The site on CIC11C00000003294 posed a problem of mixed chemistry. Its largely helical surface set leucine and aromatic side chains among acidic, basic and amide groups, so a binder had to cover greasy patches while accommodating the polar atoms beside them. The structures and binding effects described here, however plausible, were computed and not measured.

Target sequence: MLSTTPYYAVIFTSKLQDLSEEDLLLYAKLSDRMVELAADQDGYLGVDSARNEVGITVSYWRDLESIKEWKTNSEHTMARNQRKLFYKHYNTRIAVVEREYEFGLI

Starting minibinder, 91 residues: DEELRLRRTAFLLLIFILLVRDGKGNEEDVEEAAKAFFKLAKEQGKTKEETKEVMKEVFEDYEEANGEDLEDFKPEFEEVFEKLLKAAYSN

Co-folded model of the target and the binder:
């Protein structure tokens, strides 16, 4: 069923360390696994991501409680101090999505 | 830089092993990460024992960062890692 607004967006912005081609491939596989884990969480509504020099991942959630549970579970899998192995910089923002407009097919 | 690269790849191997334990990963990722880790260790001139020590340190750092006791998993992890290590250093 269609999610009604308001709902929440978690905006993760990052710049990667200078990873080898092999590490980039493995990082991408880990990233895919984390998205799969997020999709199994109660309250998950979707995700959008893209990476050039800056990587941006926006995940969408029903409520703040769902975000808190996902944050706890993802930090359990990816230990807090391990982020410096992959990122030169990262930032997380939580925002309310008050309206959505959509056109086109996936 | 050289140590960071090796520790990063060791961490990836650890995580993929943990994901398989939890029924949330696949063996192909473990194999690819292991291949990458041991290849890099050999390129850096690490002996078998030095390579084992790197993974031990990464495991311990992971335990500390999570604030969890992974003692129940440690024997299974060591068994999996020892098999991979033996295969990588067999001549």
């Amino acid at each position: 069923m269609l999610s009604t607004t308001p709902y929440y967006a978690v905006i993760f912005t990052s710049k990667l360390q200078d990873l080898s081609e092999e590490d980039l491939l493995l990082y991408a596989k880990l990233s895919d696994r984390m998205v799969e884990l997020a999709a199994d969480q109660d309250g998950y509504l979707g995700v959008d991501s893209a990476r050039n020099e800056v990587g941006i991942t926006v995940s969408y959630w029903r409520d703040l409680e769902s975000i808190k549970e996902w944050k706890t579970n993802s930090e359990h899998t990816m230990a807090r101090n391990q982020r410096k192995l992959f990122y030169k910089h990262y930032n997380t923002r939580i925002a309310v999505v008050e309206r959505e407009y959509e056109f086109g097919l996936i | 830089d050289e140590e960071l690269r090796l520790r990063r790849t060791a961490f990836l191997l650890l995580i993929f092993i943990l994901l398989v334990r939890d029924g949330k990963g696949n063996e192909e990722d473990v194999e690819e990460a292991a291949k990458a880790f041991f290849k890099l260790a050999k390129e850096q001139g690490k002996t078998k024992e030095e390579t084992k020590e790197v993974m031990k340190e990464v495991f311990e750092d992971y335990e500390e960062a999570n604030g969890e006791d992974l003692e129940d998993f440690k024997p299974e992890f060591e068994e999996v890692f020892e098999k991979l290590l033996k295969a990588a250093y067999s001549n």

In the starting model, the binder's first helix lay against target residues including Leu26, Leu30, Leu85 and Phe86. Its second helix faced target Glu22, Leu26 and Lys29, and its third reached the backbone of target His76 and Thr77. Each variant was made from the best design so far, the baseline, and compared with it.

Given Asp29Gln and Asp61Thr, the model expected diminished binding. Binder Asp29, on the second helix, had formed a salt bridge with target Lys29, which the neutral glutamine only grazed. Position 61, on the third helix, remained at the fringe of target Asn81 and Gln82. The lost charge pair was the likelier cause, although neither mutation was tested alone.

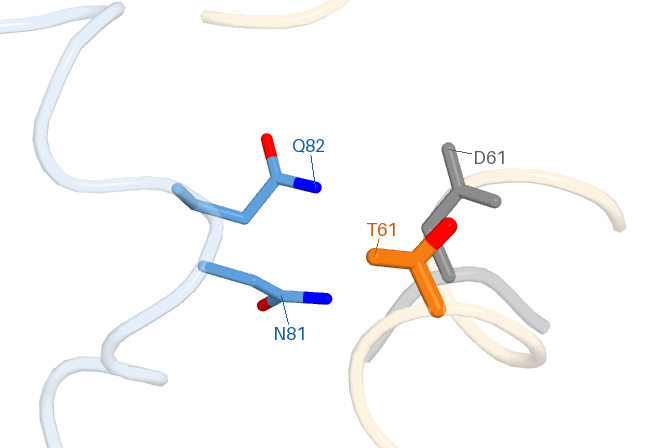
Asp61Thr beside target Asn81 and Gln82, with the old side chain gray, the new one orange and target residues blue. Each close-up shows one of several predicted models, with close polar atoms joined by dashes; the text goes by what most predictions agree on, which may be fewer bonds.

The Arg7Lys and Leu12Phe substitutions enhanced predicted affinity. On the first helix, Leu12 had rested against target Leu26 and Phe86, and the larger phenylalanine also reached Asp23, Tyr27 and Leu30. Binder Arg7 had only brushed target Leu85, and lysine made no lasting contact. Fuller coverage of the hydrophobic patch was a plausible explanation, but the credit belonged to the pair, and both entered the baseline.

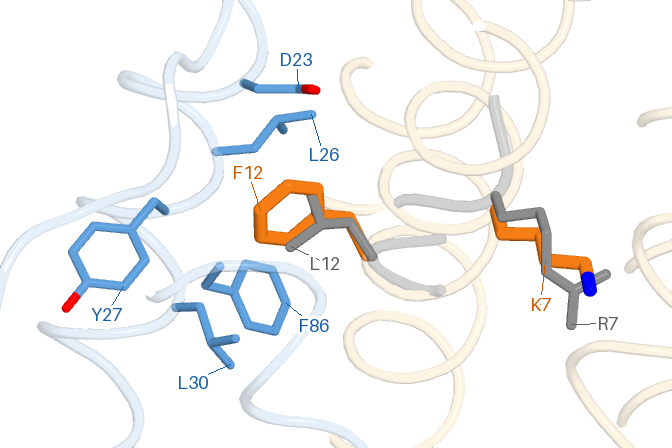
Leu12Phe and Arg7Lys, shown with target Asp23, Leu26, Tyr27, Leu30 and Phe86.

For the binder carrying Phe16Leu and Lys39Leu, predicted association was strongly disfavored relative to the baseline. Phe16, on the first helix, had covered target Leu26, Lys29 and Leu30, while Lys39, on the second, lay just within reach of target Glu22. The variant could not be placed reliably on the target, leaving it unclear whether the missing ring or the missing charge mattered more.

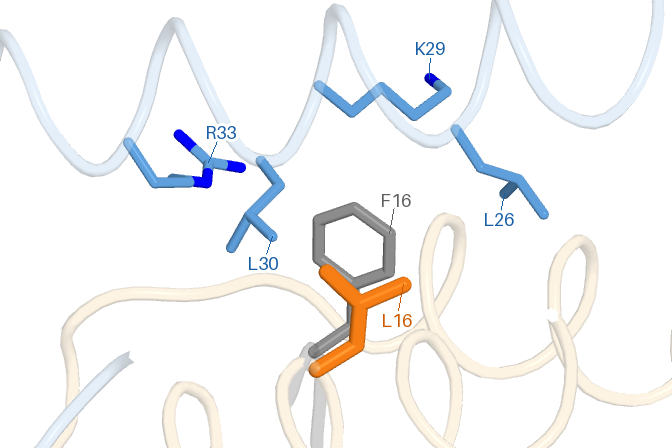
Phe16Leu with target Leu26, Lys29, Leu30 and Arg33.

With Lys24Val, computed binding held roughly steady. In the loop after the first helix, lysine had leaned on target Leu37 and paired with target Asp40. Valine kept the nonpolar contact and gave up the salt bridge, suggesting that this peripheral charge pair was worth little. The baseline retained lysine.

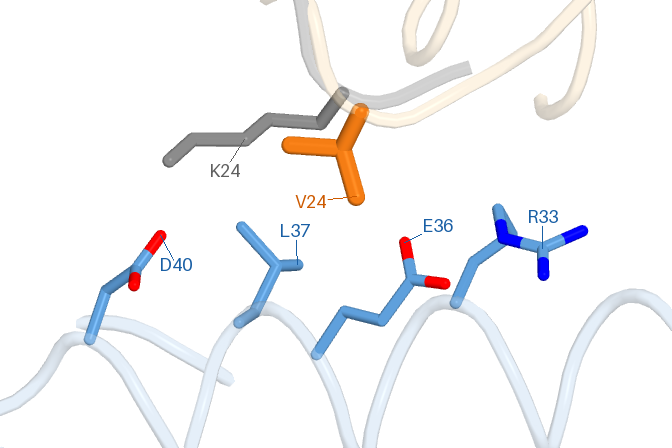
Lys24Val near target Arg33, Glu36, Leu37 and Asp40.

Given Ala36Val, the model expected essentially unaltered binding. On the second helix, alanine had scarcely reached target Glu22 and Leu26, whereas valine settled against both. However, binder Glu32 traded its salt bridge with target Lys29 for contact with Leu26, and binder Thr9 lost its hydrogen bond to target Asp23. Gains and losses may have cancelled, and the baseline stood.

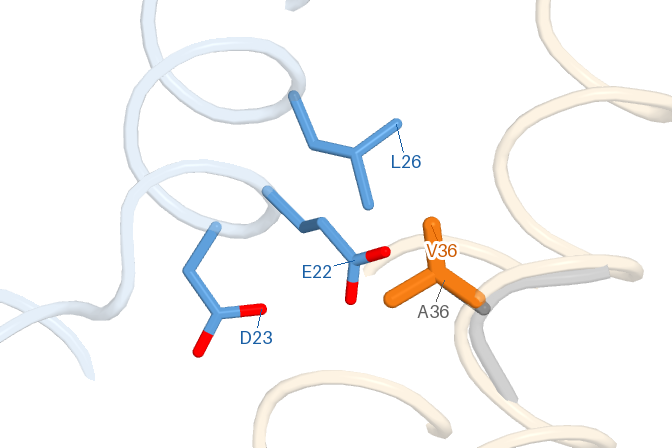
Ala36Val with target Glu22, Asp23 and Leu26.

The Ala65Ser substitution raised predicted affinity. Alanine, on the third helix, had simply touched target Gln82, while serine hydrogen-bonded to both Asn81 and Gln82. Binder Ile15 also gained contact with target Leu30. A small hydroxyl appeared to suit this amide-rich edge, supplying a polar partner with little extra bulk. Ser65 was carried forward.

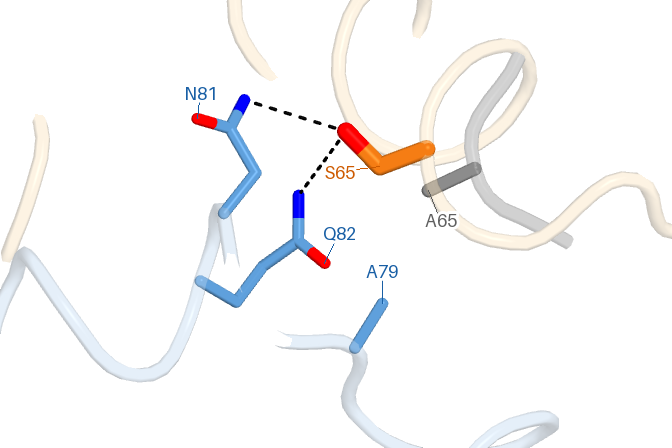
Ala65Ser with target Ala79, Asn81 and Gln82.

For the binder carrying Ala36Val and Leu40Asn, predicted association was favored over the baseline. Valine again met target Glu22 and Leu26, while position 40, also on the second helix, had no consistent target contact before or after. Elsewhere, binder Arg5 gained a hydrogen bond to target Ser20 and a salt bridge with Asp23, although binder Ile15 left target Thr77. Since valine alone had been neutral on the earlier baseline, the gain may have depended on an indirect effect of Asn40 or on the presence of Ser65. Both mutations were kept.

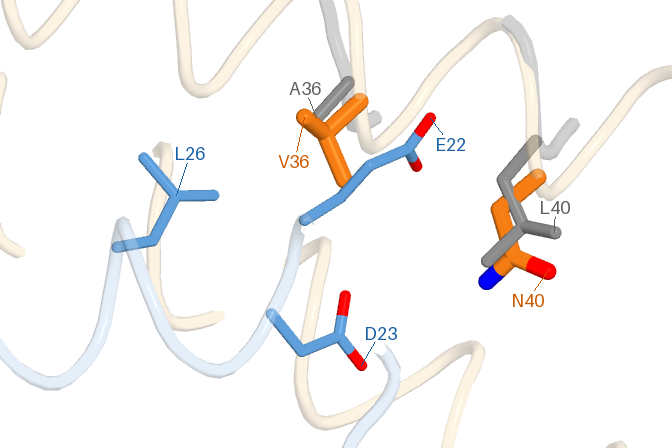
Ala36Val and Leu40Asn, shown with target Glu22, Asp23 and Leu26.

With Phe16Gln, computed binding deteriorated sharply. The ring had lain across target Lys29 and Leu30, and glutamine found no stable contact. The binder shifted, its Phe11 and Phe12 moving onto target Leu30 and Lys29 respectively, while its Arg5 lost target Ser20 and Asp23. This single mutation suggested that a large nonpolar group at position 16 held the first helix in register.

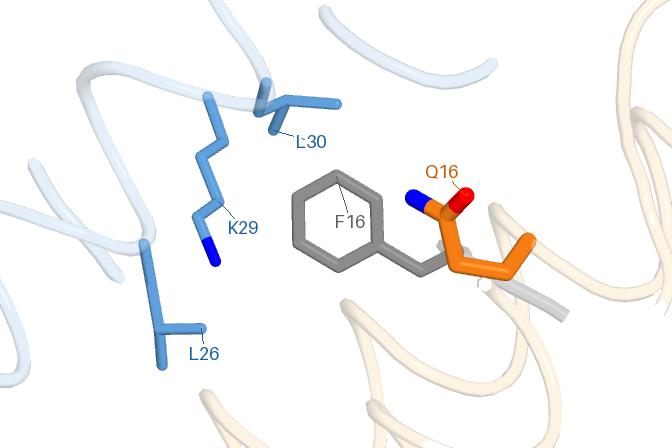
Phe16Gln with target Leu26, Lys29 and Leu30.

Given Tyr62Asn, the model expected weaker binding. From the third helix, tyrosine had pressed against target Thr77 and hydrogen-bonded to the backbone of His76 and Thr77. The shorter asparagine bonded to the backbone of target Ala79 instead, and the binder's Ser65 and Asn66 lost hydrogen bonds as well. Tyrosine's reach apparently helped to seat this whole polar cluster.

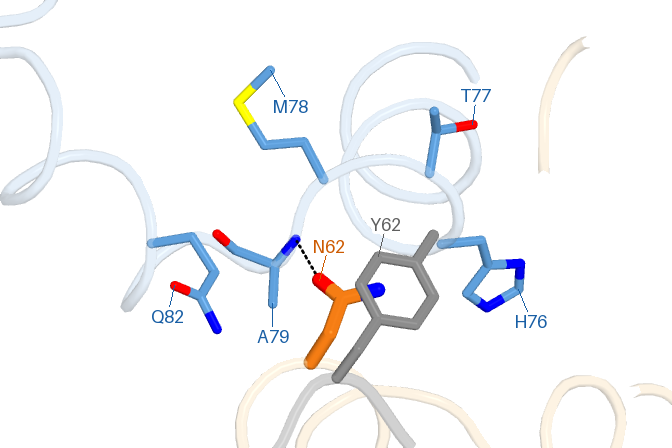
Tyr62Asn with target His76, Thr77, Met78, Ala79 and Gln82.

The Leu4Asn and Phe11Trp substitutions, both on the first helix, reduced predicted affinity. Asparagine still touched target Leu85, though a polar amide was presumably a poorer partner than leucine. Phe11 had fitted among target Met78, Gln82, Leu85 and Phe86; tryptophan lost Met78 and Leu85 and picked up Ala79. Binder Tyr62 also came away from target Thr77. Either mutation could have contributed.

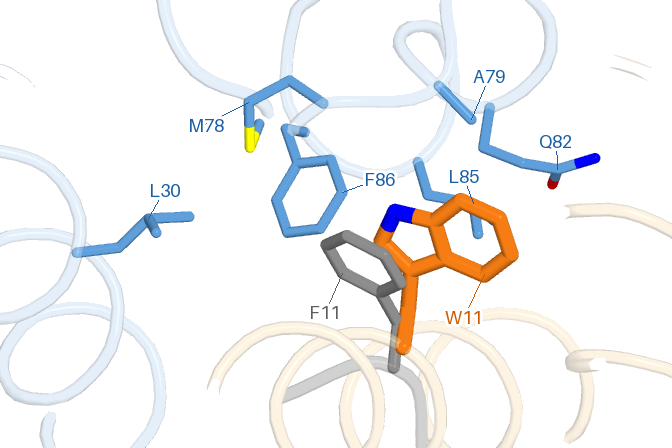
Phe11Trp, from the variant with Leu4Asn, among target Leu30, Met78, Ala79, Gln82, Leu85 and Phe86.

For the binder carrying Arg8Glu and Glu68Val, predicted association was heavily disfavored. Arg8, on the first helix, had lain against target Leu19, Leu85 and Phe86, formed a salt bridge with Asp23 and hydrogen-bonded to the Leu85 backbone. Glutamate gave up these interactions and placed a negative charge near target Asp23, which also lost its pairing with binder Arg5. Glu68, in a binder loop, had merely skimmed target His76, and valine made no regular contact. The charge reversal was thus the probable cause, though it was not isolated.

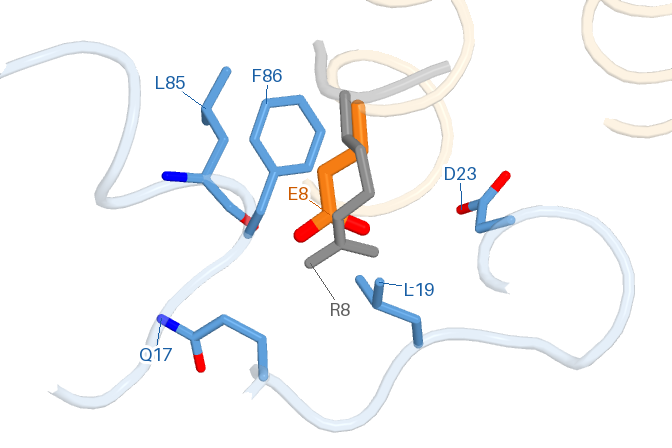
Arg8Glu with target Gln17, Leu19, Asp23, Leu85 and Phe86.

With Phe11Trp alone, computed binding declined. The indole kept target Gln82, Leu85 and Phe86 but again exchanged Met78 for Ala79, and binder Asn66 lost its hydrogen bonds to target Gln82 and the Glu75 backbone. The pocket seemed better sized for phenylalanine. Tryptophan could therefore account for the earlier decline, leaving the effect of Leu4Asn unresolved.

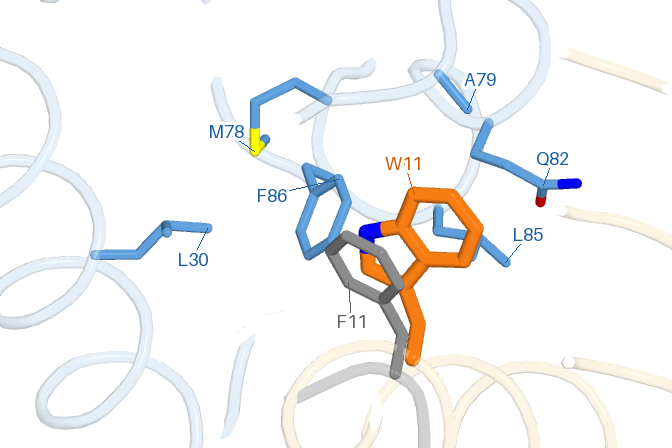
Phe11Trp with target Leu30, Met78, Ala79, Gln82, Leu85 and Phe86.

Given Phe12Leu and Gly25Asp, the model expected little change in binding. Leucine retreated to target Leu26 and Phe86, giving up Asp23, Tyr27 and Leu30. In the binder's loop, aspartate formed a salt bridge with target Arg33, which glycine had hardly approached. The new charge pair may have offset the lost packing, or the ring at position 12 may have mattered less than its contacts implied. Neither mutation was adopted.

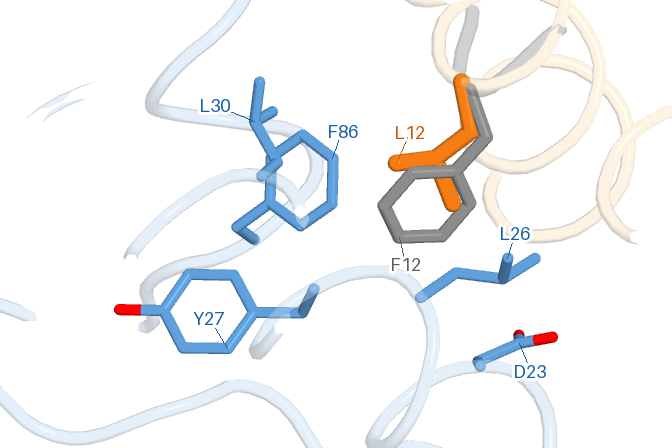
Phe12Leu with target Asp23, Leu26, Tyr27, Leu30 and Phe86.

The Ile15Ser substitution lowered predicted affinity. Serine, on the first helix, still touched target Leu30 as isoleucine had, but offered it a hydroxyl and much less nonpolar surface. Binder Tyr62 also lost its hold on target Thr77, and binder Arg8 its packing against target Leu85. Isoleucine's bulk probably supported the surrounding interface as well as its own contact.

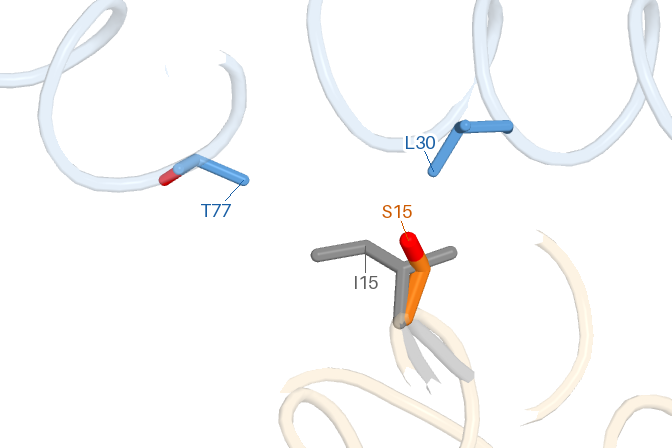
Ile15Ser with target Leu30 and Thr77.

For the binder carrying Lys24Glu and Tyr62Trp, predicted association was less favorable than the baseline's. Glutamate kept the contact with target Leu37 and gained a salt bridge and a backbone hydrogen bond with Arg33, but sat near the like charge of Asp40. Binder Asp29 meanwhile lost its own bridge to target Arg33. Tryptophan, lacking tyrosine's hydroxyl, only skirted target His76, Thr77 and Gln82, and binder Asn66 lost its bonds to the target backbone. That echoed Tyr62Asn, although the glutamate could have shared the blame.

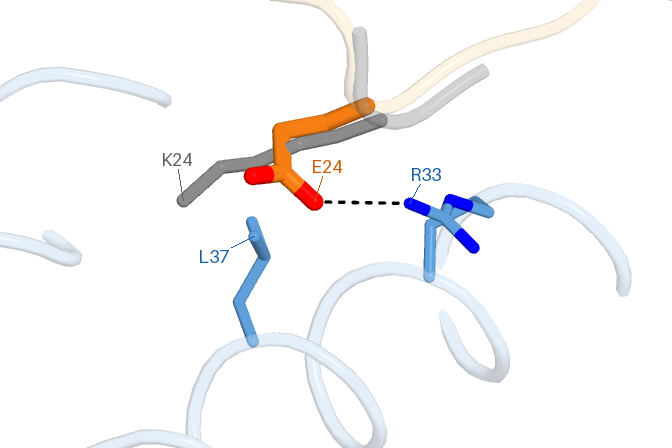
Lys24Glu with target Arg33 and Leu37.

With Arg5Gln and Phe16Leu, computed binding fell steeply. Arg5, near the start of the first helix, had hydrogen-bonded to target Ser20 and paired with Glu22 and Asp23; glutamine kept none of this. Leucine lost the ring's contacts with target Lys29 and Leu30 and only glanced off Leu26. The result matched the other replacements of Phe16, but the cost of removing the arginine could not be separated out.

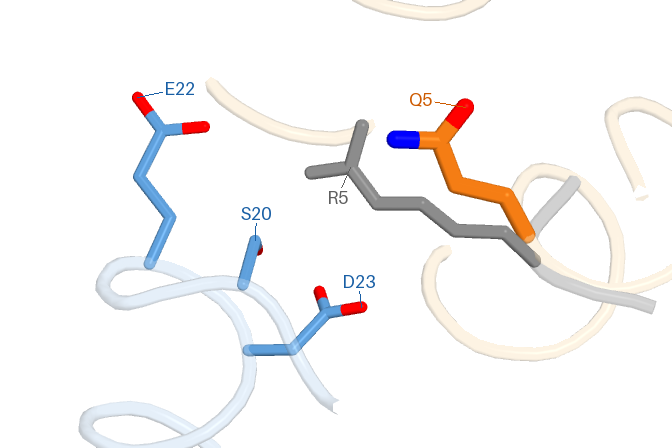
Arg5Gln with target Ser20, Glu22 and Asp23.

Given Ala33Trp and Lys39Tyr, both on the second helix, the model expected greatly diminished binding. Ala33 had sat directly against target Leu26, and Lys39 had formed a salt bridge with target Glu22. No trustworthy binding arrangement emerged. An indole may have been too large for the space alanine occupied, and tyrosine removed the positive charge, but neither explanation could be confirmed.

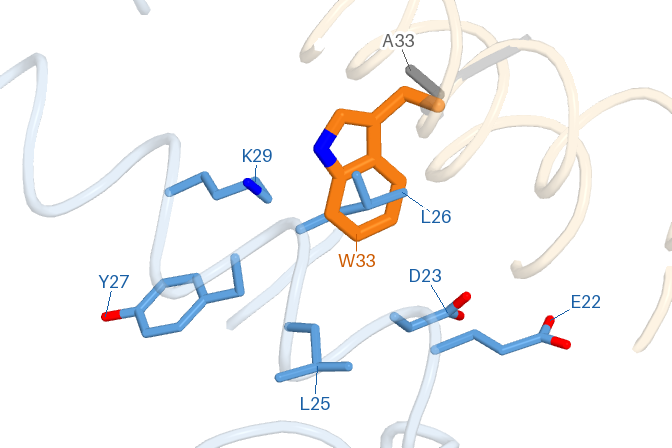
Ala33Trp, laid onto the earlier design's pose, with target Glu22, Asp23, Leu25, Leu26, Tyr27 and Lys29.

The best design overall carried Arg7Lys, Leu12Phe, Ala36Val, Leu40Asn and Ala65Ser. Its predicted binding was far better than that of the starting design, and its interface was modelled with confidence.

Final sequence: DEELRLKRTAFFLLIFILLVRDGKGNEEDVEEAAKVFFKNAKEQGKTKEETKEVMKEVFEDYEESNGEDLEDFKPEFEEVFEKLLKAAYSN

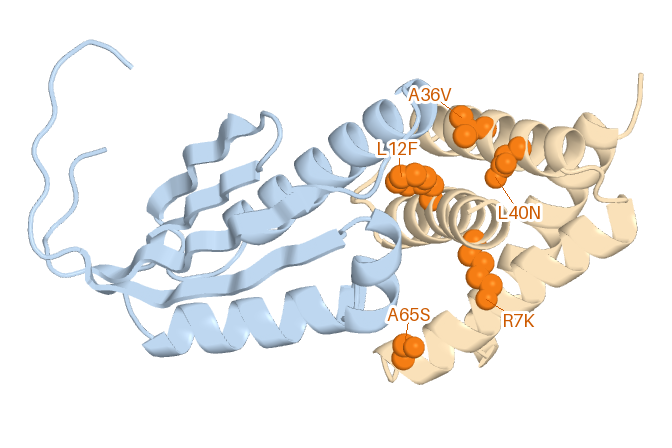
The whole final complex, with the target pale blue, the binder pale orange and side chains that differ from the start as orange spheres.

The predictions favored a hydrophobic first helix with closely fitted side chains. The clearest preferences were Phe16 over target Lys29 and Leu30, Phe11 among target Met78, Gln82, Leu85 and Phe86, and Ile15 against target Leu30. Polar replacements at binder positions 15 and 16 and a larger ring at 11 were disfavored. Phenylalanine at 12 covered more of the target than leucine, although leucine was tolerated alongside binder Asp25.

Around that core, the predictions favored complementary polar groups, with evidence from single mutations for Tyr62 reaching the backbone of target His76 and Thr77 and for Ser65 beside target Asn81. Paired mutations gave less certain support for binder Arg5, Arg8 and Lys39 facing the acidic target Glu22 and Asp23, for binder Asp29 facing target Lys29 and Arg33, and for a small residue at binder position 33. Binder position 24 tolerated valine. The main things to avoid appeared to be losing the ring at position 16, bringing negative charge near target Asp23, and crowding target Leu26 from position 33.